Interviewer: What is the target?

Designer: It is a thiamine pyrophosphate enzyme TPP-binding domain-containing protein from a Gammaproteobacteria bacterium, possibly just one domain of it. The site spans strands and neighbouring loops and helices, mixing charged and hydrophobic side chains.

Interviewer: The target sequence is: MAAALQGAPEYVVCVDNKGYSASLELHKIYRSVPDVDAARDGDLRVVDESGEDYLFPSRMFEAINVPKRVHSAFQRAASL

The starting antibody Fv, numbered sequentially along each chain, is: VH: QVQLQQPGAELVKPGASVKLSCKASGYTFIYLRINWVKQRPGQGLEWIGNILPIFGTTHYNEKFKNKATLTVDTSSSTAYMQLSSLTSDDSAVYYCANLHGSRTYWGQGTLVTVSA VL: DIVMTQAAPSVPVTPGESVSISCRSSKSVPKNGRKLLFYWFLQRPGQSPQLLIYRVSRRASGVPDRFSGSGSGTAFTLRISRVEAEDVGVYYCLQRHKGQYTFGAGTKLELK

This is the structural model for those sequences.
Amino acid sequence: MAAALQGAPEYVVCVDNKGYSASLELHKIYRSVPDVDAARDGDLRVVDESGEDYLFPSRMFEAINVPKRVHSAFQRAASL
Amino acid sequence: QVQLQQPGAELVKPGASVKLSCKASGYTFIYLRINWVKQRPGQGLEWIGNILPIFGTTHYNEKFKNKATLTVDTSSSTAYMQLSSLTSDDSAVYYCANLHGSRTYWGQGTLVTVSA
Amino acid sequence: DIVMTQAAPSVPVTPGESVSISCRSSKSVPKNGRKLLFYWFLQRPGQSPQLLIYRVSRRASGVPDRFSGSGSGTAFTLRISRVEAEDVGVYYCLQRHKGQYTFGAGTKLELK
């Protein structure tokens, strides 16, 4: 619902990693990338532990809003 | 529709560098990875690496890690690959491509000829 | 680290025949929600590669239904029923695994 109303979420928390434990760490924050085709199929495009973007069932995540300081920290870490 | 536009040819000298361009249109540039693929005459396809423009993050085939450098200019929706220290082994067609499920698009390729 | 093997470098064909092209991977392609992992391409003479199949078995837009993909794990097949002259070219499989992309060496479909 939130993704459809606001477009794709920018940040998500992994709430279920069954079958994907090598790619996703439970309760960790990940960045997502908008993907309308994936959303139609019930998937979310997420940059996982490998640093690569993949499609995962959207039910494995919960969208969150992060404070500006957290957003900036993610951007600085990606630049380094 | 989606287009990845590449110059048709580059003629360069051994030892020099060349910067190949791939201009995207028809989709949101920053959301799809741009892959680069080498094809020598009469040979198969060889993956070089890619870049995801929204984050600027790159991945390389180890074989090309010291040969190719991938960058993007998001303001012009253009991806670049610089090839350094050119030798005759670098003479090939170089494609840019999105390789993203049903959203898979190829450029026309740039023929790089390394000649004295 | 992945090796993608297309055992037949070429397959001669007469129009109207049905043929299969095989691809084997040294690393299993997971079945789960990683839908970006396995592709087939056709490269016609003088042209860029074109997408035929993604996600192992899904036909790309505009690809005739005489093309079909199948397989799982490490073994994959592209089937072409009633081959036409326009199907001549080189067929490549591709796997994405842990951020690396590996093409098979290609199988050339050529007219007898």

What kind of evidence do we have?

Designer: All the structures and outcomes are computed predictions, with no experimental measurement behind them. Each variant is compared with the incumbent, the best design so far.

Interviewer: What does light-chain N32D do in CDR-L1?

Designer: It ranks about the same, so the starting design stays. Asparagine grazes target Gly19 and Tyr20, while aspartate rests against Tyr20 without evident benefit.

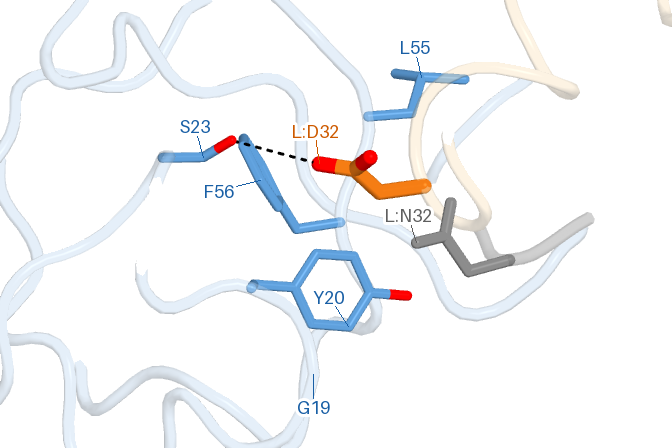
Light-chain N32D near target Gly19 and Tyr20, with the old side chain gray, the new one orange and target residues blue. The close-ups each come from a single predicted structure, whose polar contacts are dashed; the text goes by what most predictions agree on, which may be fewer bonds.

Interviewer: And heavy-chain F55E in CDR-H2, with light-chain L37H in CDR-L1?

Designer: That is a poorer predicted binder and is dropped. Phenylalanine lies against target Arg31, Val33 and Val47, and leucine against target Tyr54. Polar replacements may suit those surfaces badly, but the variant cannot be placed reliably, so its contacts are unknown.

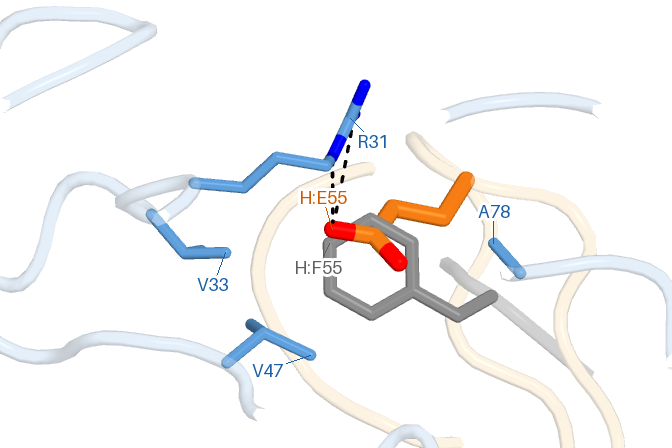
Heavy-chain F55E with target Arg31, Val33 and Val47.

Interviewer: What about light-chain Y101K in CDR-L3?

Designer: It is predicted to be harmless but no help, and is not kept. Like tyrosine, lysine only brushes target Glu52, forming no salt bridge despite its positive charge.

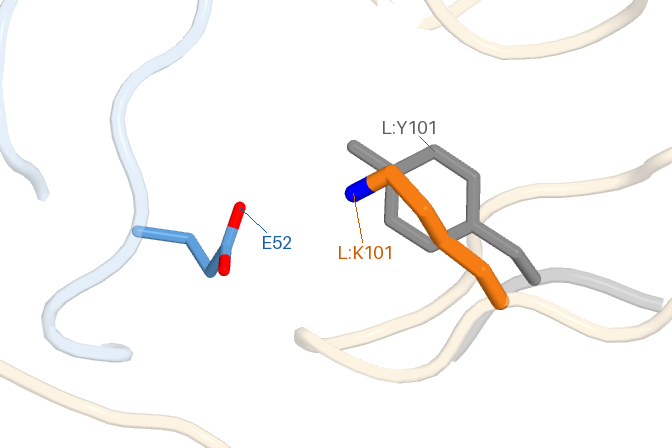
Light-chain Y101K with target Glu52.

Interviewer: How does heavy-chain G56D fare with light-chain N32G?

Designer: The pair ranks higher and becomes the incumbent. Heavy-chain position 56, in CDR-H2, has no lasting contact before or after, and the light-chain glycine merely skims target Tyr20, so direct contacts do not explain it. Elsewhere, heavy-chain Thr57 meets target Gly51 and the light-chain Gly99 backbone hydrogen-bonds to target Glu52, although salt bridges to target Asp48 and Glu52 are lost.

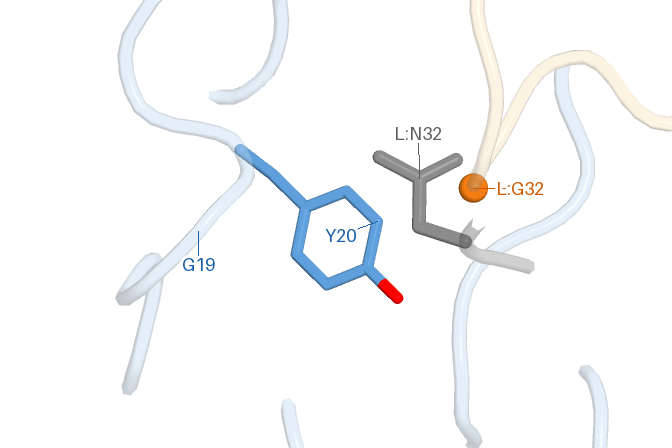
Light-chain N32G with target Gly19 and Tyr20.

Interviewer: What follows from heavy-chain Y31H and R103K, in CDR-H1 and CDR-H3?

Designer: The modelled interaction gets weaker, and the incumbent stands. Histidine keeps tyrosine's contact with target Pro34 and its backbone hydrogen bond to Arg45, but loses Val33. Arginine pairs with target Asp35 and Asp37, lysine only with Asp37. Either loss could matter.

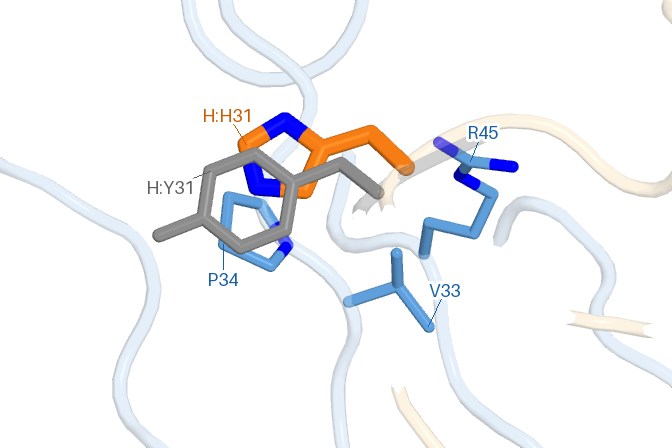
Heavy-chain Y31H with target Val33, Pro34 and Arg45.

Interviewer: And heavy-chain F55Y?

Designer: It is predicted to be helpful and is carried forward. The ring still sits against target Arg31, Val33 and Val47, and now there is a hydrogen bond to the Ser32 backbone. The hydroxyl probably adds a polar anchor without sacrificing the packing. Heavy-chain Arg33 also regains its salt bridge to target Glu52.

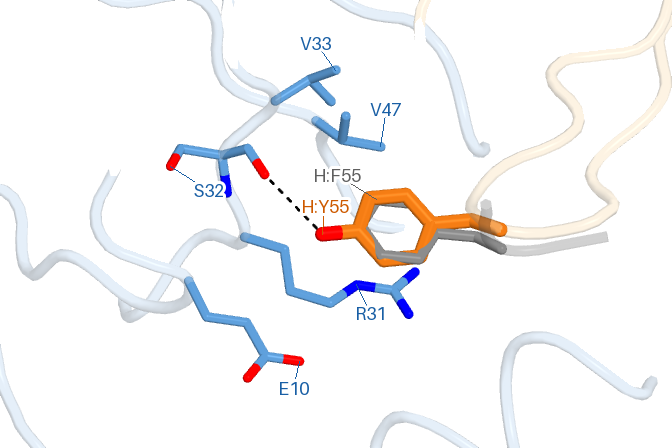
Heavy-chain F55Y with target Arg31, Ser32, Val33 and Val47.

Interviewer: What about heavy-chain H100Y in CDR-H3, with light-chain G32D?

Designer: This variant ranks lower and is set aside. Histidine hydrogen-bonds to target Asp35 and Arg45; tyrosine keeps the Asp35 bond but only leans on Arg45. The aspartate reaches target Tyr20, where glycine has no stable contact. Its earlier neutrality points toward the tyrosine as the cause, though that comparison is against asparagine.

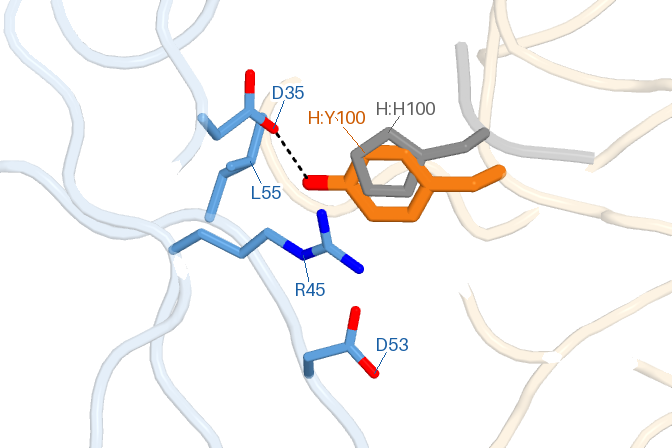
Heavy-chain H100Y with target Asp35 and Arg45.

Interviewer: How does light-chain Y101R compare?

Designer: It is a better predicted binder and the new incumbent. Tyrosine makes no persistent contact here, whereas arginine forms a salt bridge with target Glu52. Light-chain Arg96 also settles against target Glu52 and Tyr54. Since lysine brings no gain in the starting design, arginine's reach and broad charged group may matter beyond charge alone.

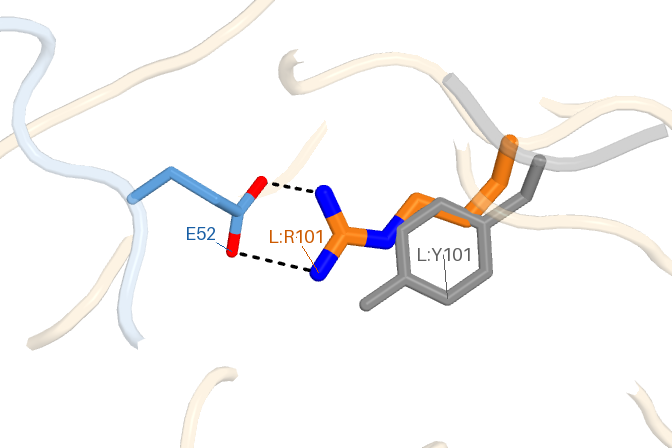
Light-chain Y101R with target Glu52.

Interviewer: Suppose heavy-chain H100Q comes with light-chain G33I and L36Q, both in CDR-L1.

Designer: The modelled interaction gets stronger, and all three are kept. Isoleucine lies against target Tyr54 and Phe56, a hydrophobic stretch that glycine hardly reaches. Light-chain Gln36 retains leucine's contact with target Leu55, hydrogen-bonds to its backbone and adds Tyr54. Heavy-chain Gln100 stays against target Arg45 but gives up the Asp35 bond, and light-chain Lys35 loses its salt bridge to target Asp43. The new packing plausibly outweighs the losses, but no mutation can be credited alone.

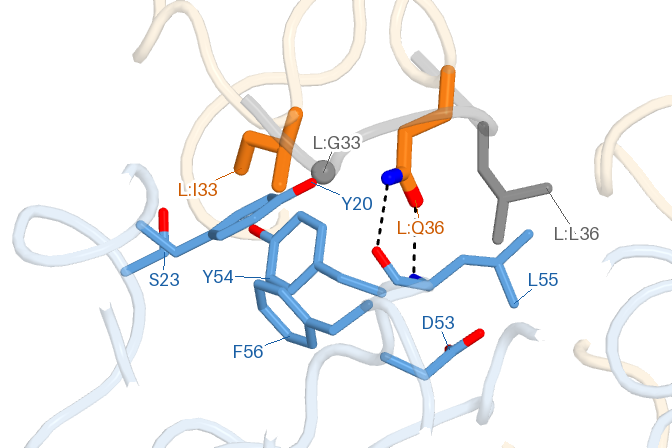
Light-chain G33I and L36Q with target Tyr54, Leu55 and Phe56.

Interviewer: And light-chain P30N in CDR-L1, plus R58N in CDR-L2?

Designer: Together they are predicted to be harmful, so neither stays. Proline's contact with target Ala22 disappears, as does arginine's faint touch on Asp41. Light-chain Ile33 also leaves target Phe56, and light-chain Gln36 loses its hydrogen bond. Proline's rigidity may help shape that loop.

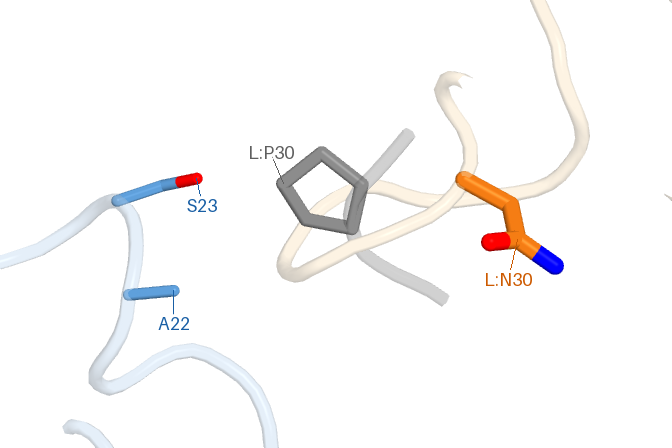
Light-chain P30N with target Ala22 and Ser23.

Interviewer: What happens with heavy-chain L52Q and light-chain R58G and G99D?

Designer: The variant ranks far lower and is discarded. In CDR-H2, glutamine grazes target Val33 and Val47 much as leucine does. Light-chain position 58 loses its brush with target Asp41, and light-chain Asp99 skims target Glu52 but no longer Tyr54. These marginal contacts explain little. However, the antibody shifts, separating heavy-chain Tyr55 from target Val33 and heavy-chain Thr57 from target Gly51.

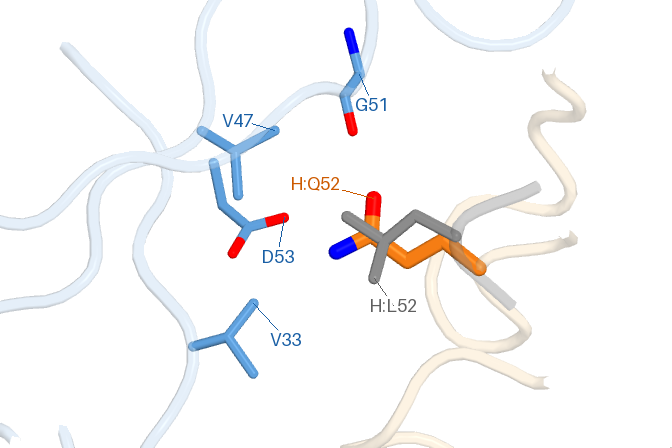
Heavy-chain L52Q with target Val33, Val47, Gly51 and Asp53.

Interviewer: How about heavy-chain Y31G with light-chain R96L in CDR-L3?

Designer: That is a much poorer predicted binder, so the incumbent holds. Glycine scarcely reaches target Val33 and Pro34, which the tyrosine covers. Arginine, though near target Arg45, forms a salt bridge with Glu52, hydrogen-bonds to the Asp53 backbone and rests on Tyr54; leucine does none of this. Both losses probably contribute.

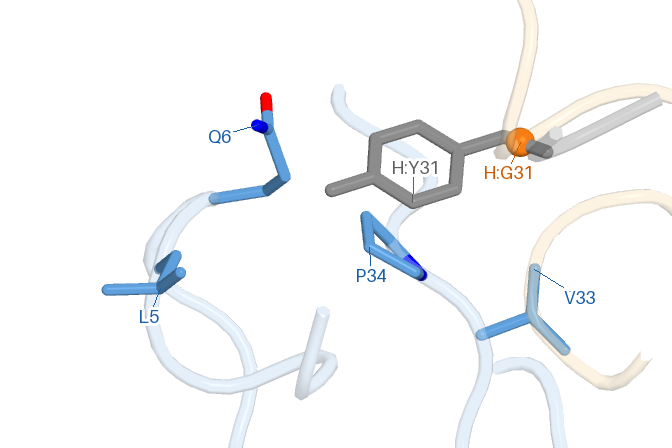
Heavy-chain Y31G with target Val33 and Pro34.

Interviewer: And light-chain R101G?

Designer: The modelled interaction weakens, and arginine stays. Its salt bridge to target Glu52 vanishes, and light-chain Arg96 loses its hold on target Asp53 and Tyr54. This suggests that light-chain Arg101 also supports its neighbour.

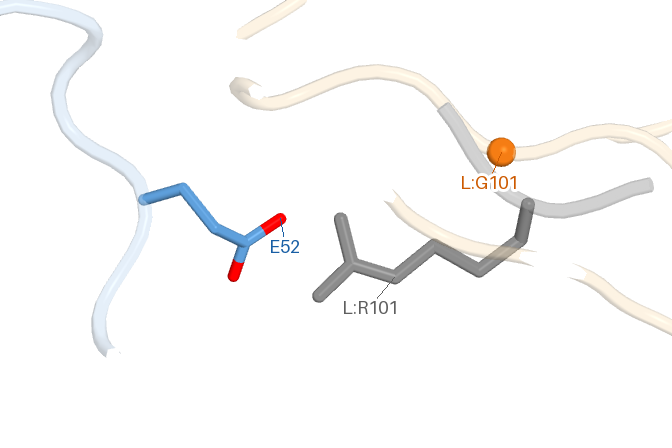
Light-chain R101G with target Glu52.

Interviewer: What of heavy-chain S102D in CDR-H3, with light-chain R101F?

Designer: The pair is predicted to be very harmful and is not adopted. Serine only grazes target Asp37, but aspartate presses a negative charge against it, and heavy-chain Arg103 loses its salt bridge there. Phenylalanine cannot replace the pairing with target Glu52. Repulsion probably compounds lost attraction.

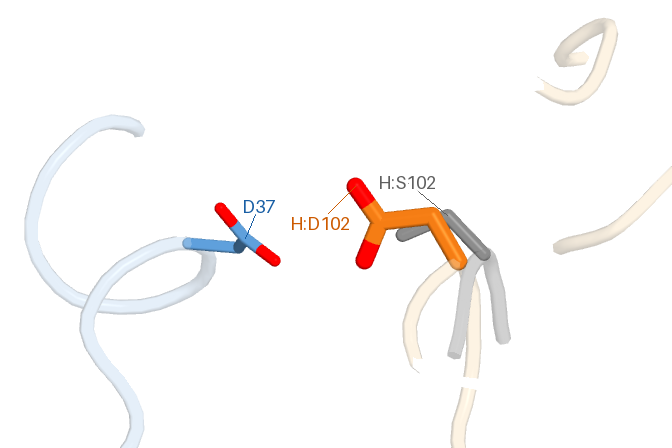
Heavy-chain S102D with target Asp37.

Interviewer: What does heavy-chain D56I do?

Designer: The ranking is essentially unchanged, and aspartate remains. Either side chain makes only glancing contact with target Ala78, which may be why such different chemistries are tolerated.

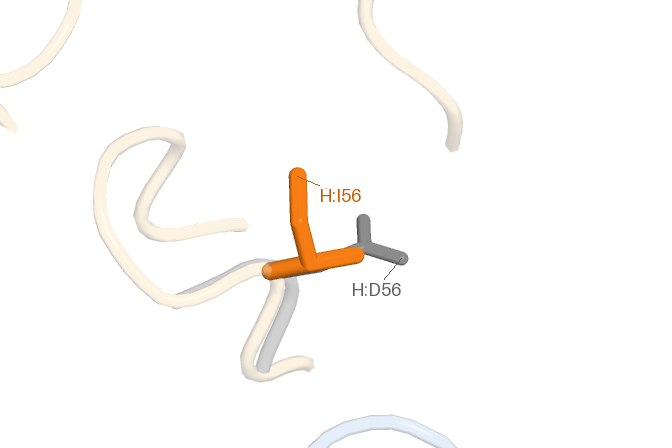
Heavy-chain D56I, with no target residue close enough to be drawn.

Interviewer: Which design is best overall?

Designer: The incumbent carrying heavy-chain F55Y, G56D and H100Q and light-chain N32G, G33I, L36Q and Y101R. It is a far better predicted binder than the start, with a confidently modelled interface. Its sequence is: VH: QVQLQQPGAELVKPGASVKLSCKASGYTFIYLRINWVKQRPGQGLEWIGNILPIYDTTHYNEKFKNKATLTVDTSSSTAYMQLSSLTSDDSAVYYCANLQGSRTYWGQGTLVTVSA VL: DIVMTQAAPSVPVTPGESVSISCRSSKSVPKGIRKQLFYWFLQRPGQSPQLLIYRVSRRASGVPDRFSGSGSGTAFTLRISRVEAEDVGVYYCLQRHKGQRTFGAGTKLELK

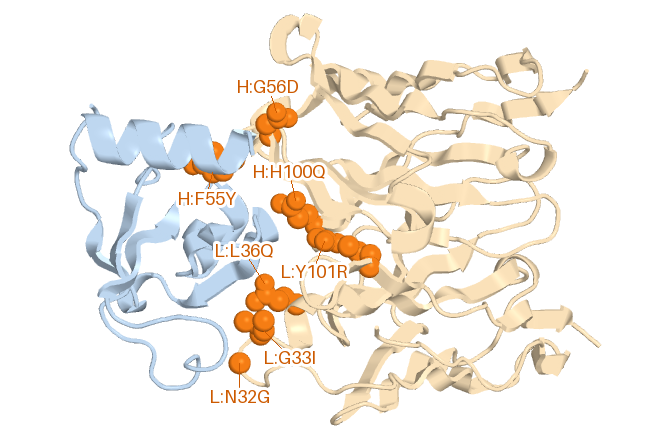
The final complex, with the target pale blue, the binder pale orange and side chains that differ from the start as orange spheres.

Interviewer: So what does this target want from a binder?

Designer: The predictions favor arginines facing its acidic residues: light-chain Arg96 and Arg101 at target Glu52, heavy-chain Arg33 at target Asp53, and heavy-chain Arg103 at target Asp37. They favor tyrosines at heavy-chain positions 31 and 55 around target Val33, the latter also bonding to the target backbone. Along target Tyr54 to Phe56, they favor hydrophobic light-chain Ile33 and Leu37 beside hydrogen-bonding Gln36, with light-chain Pro30 against target Ala22.

The clearest support is for heavy-chain Tyr55 and light-chain Arg101, which single mutations isolate; the rest is inferred from contacts and combined changes. On that basis, the predictions favor designs that avoid acidic side chains beside target Asp37 or Glu52, keep their rings over target Val33, and do not trade the CDR-L3 arginines for uncharged residues.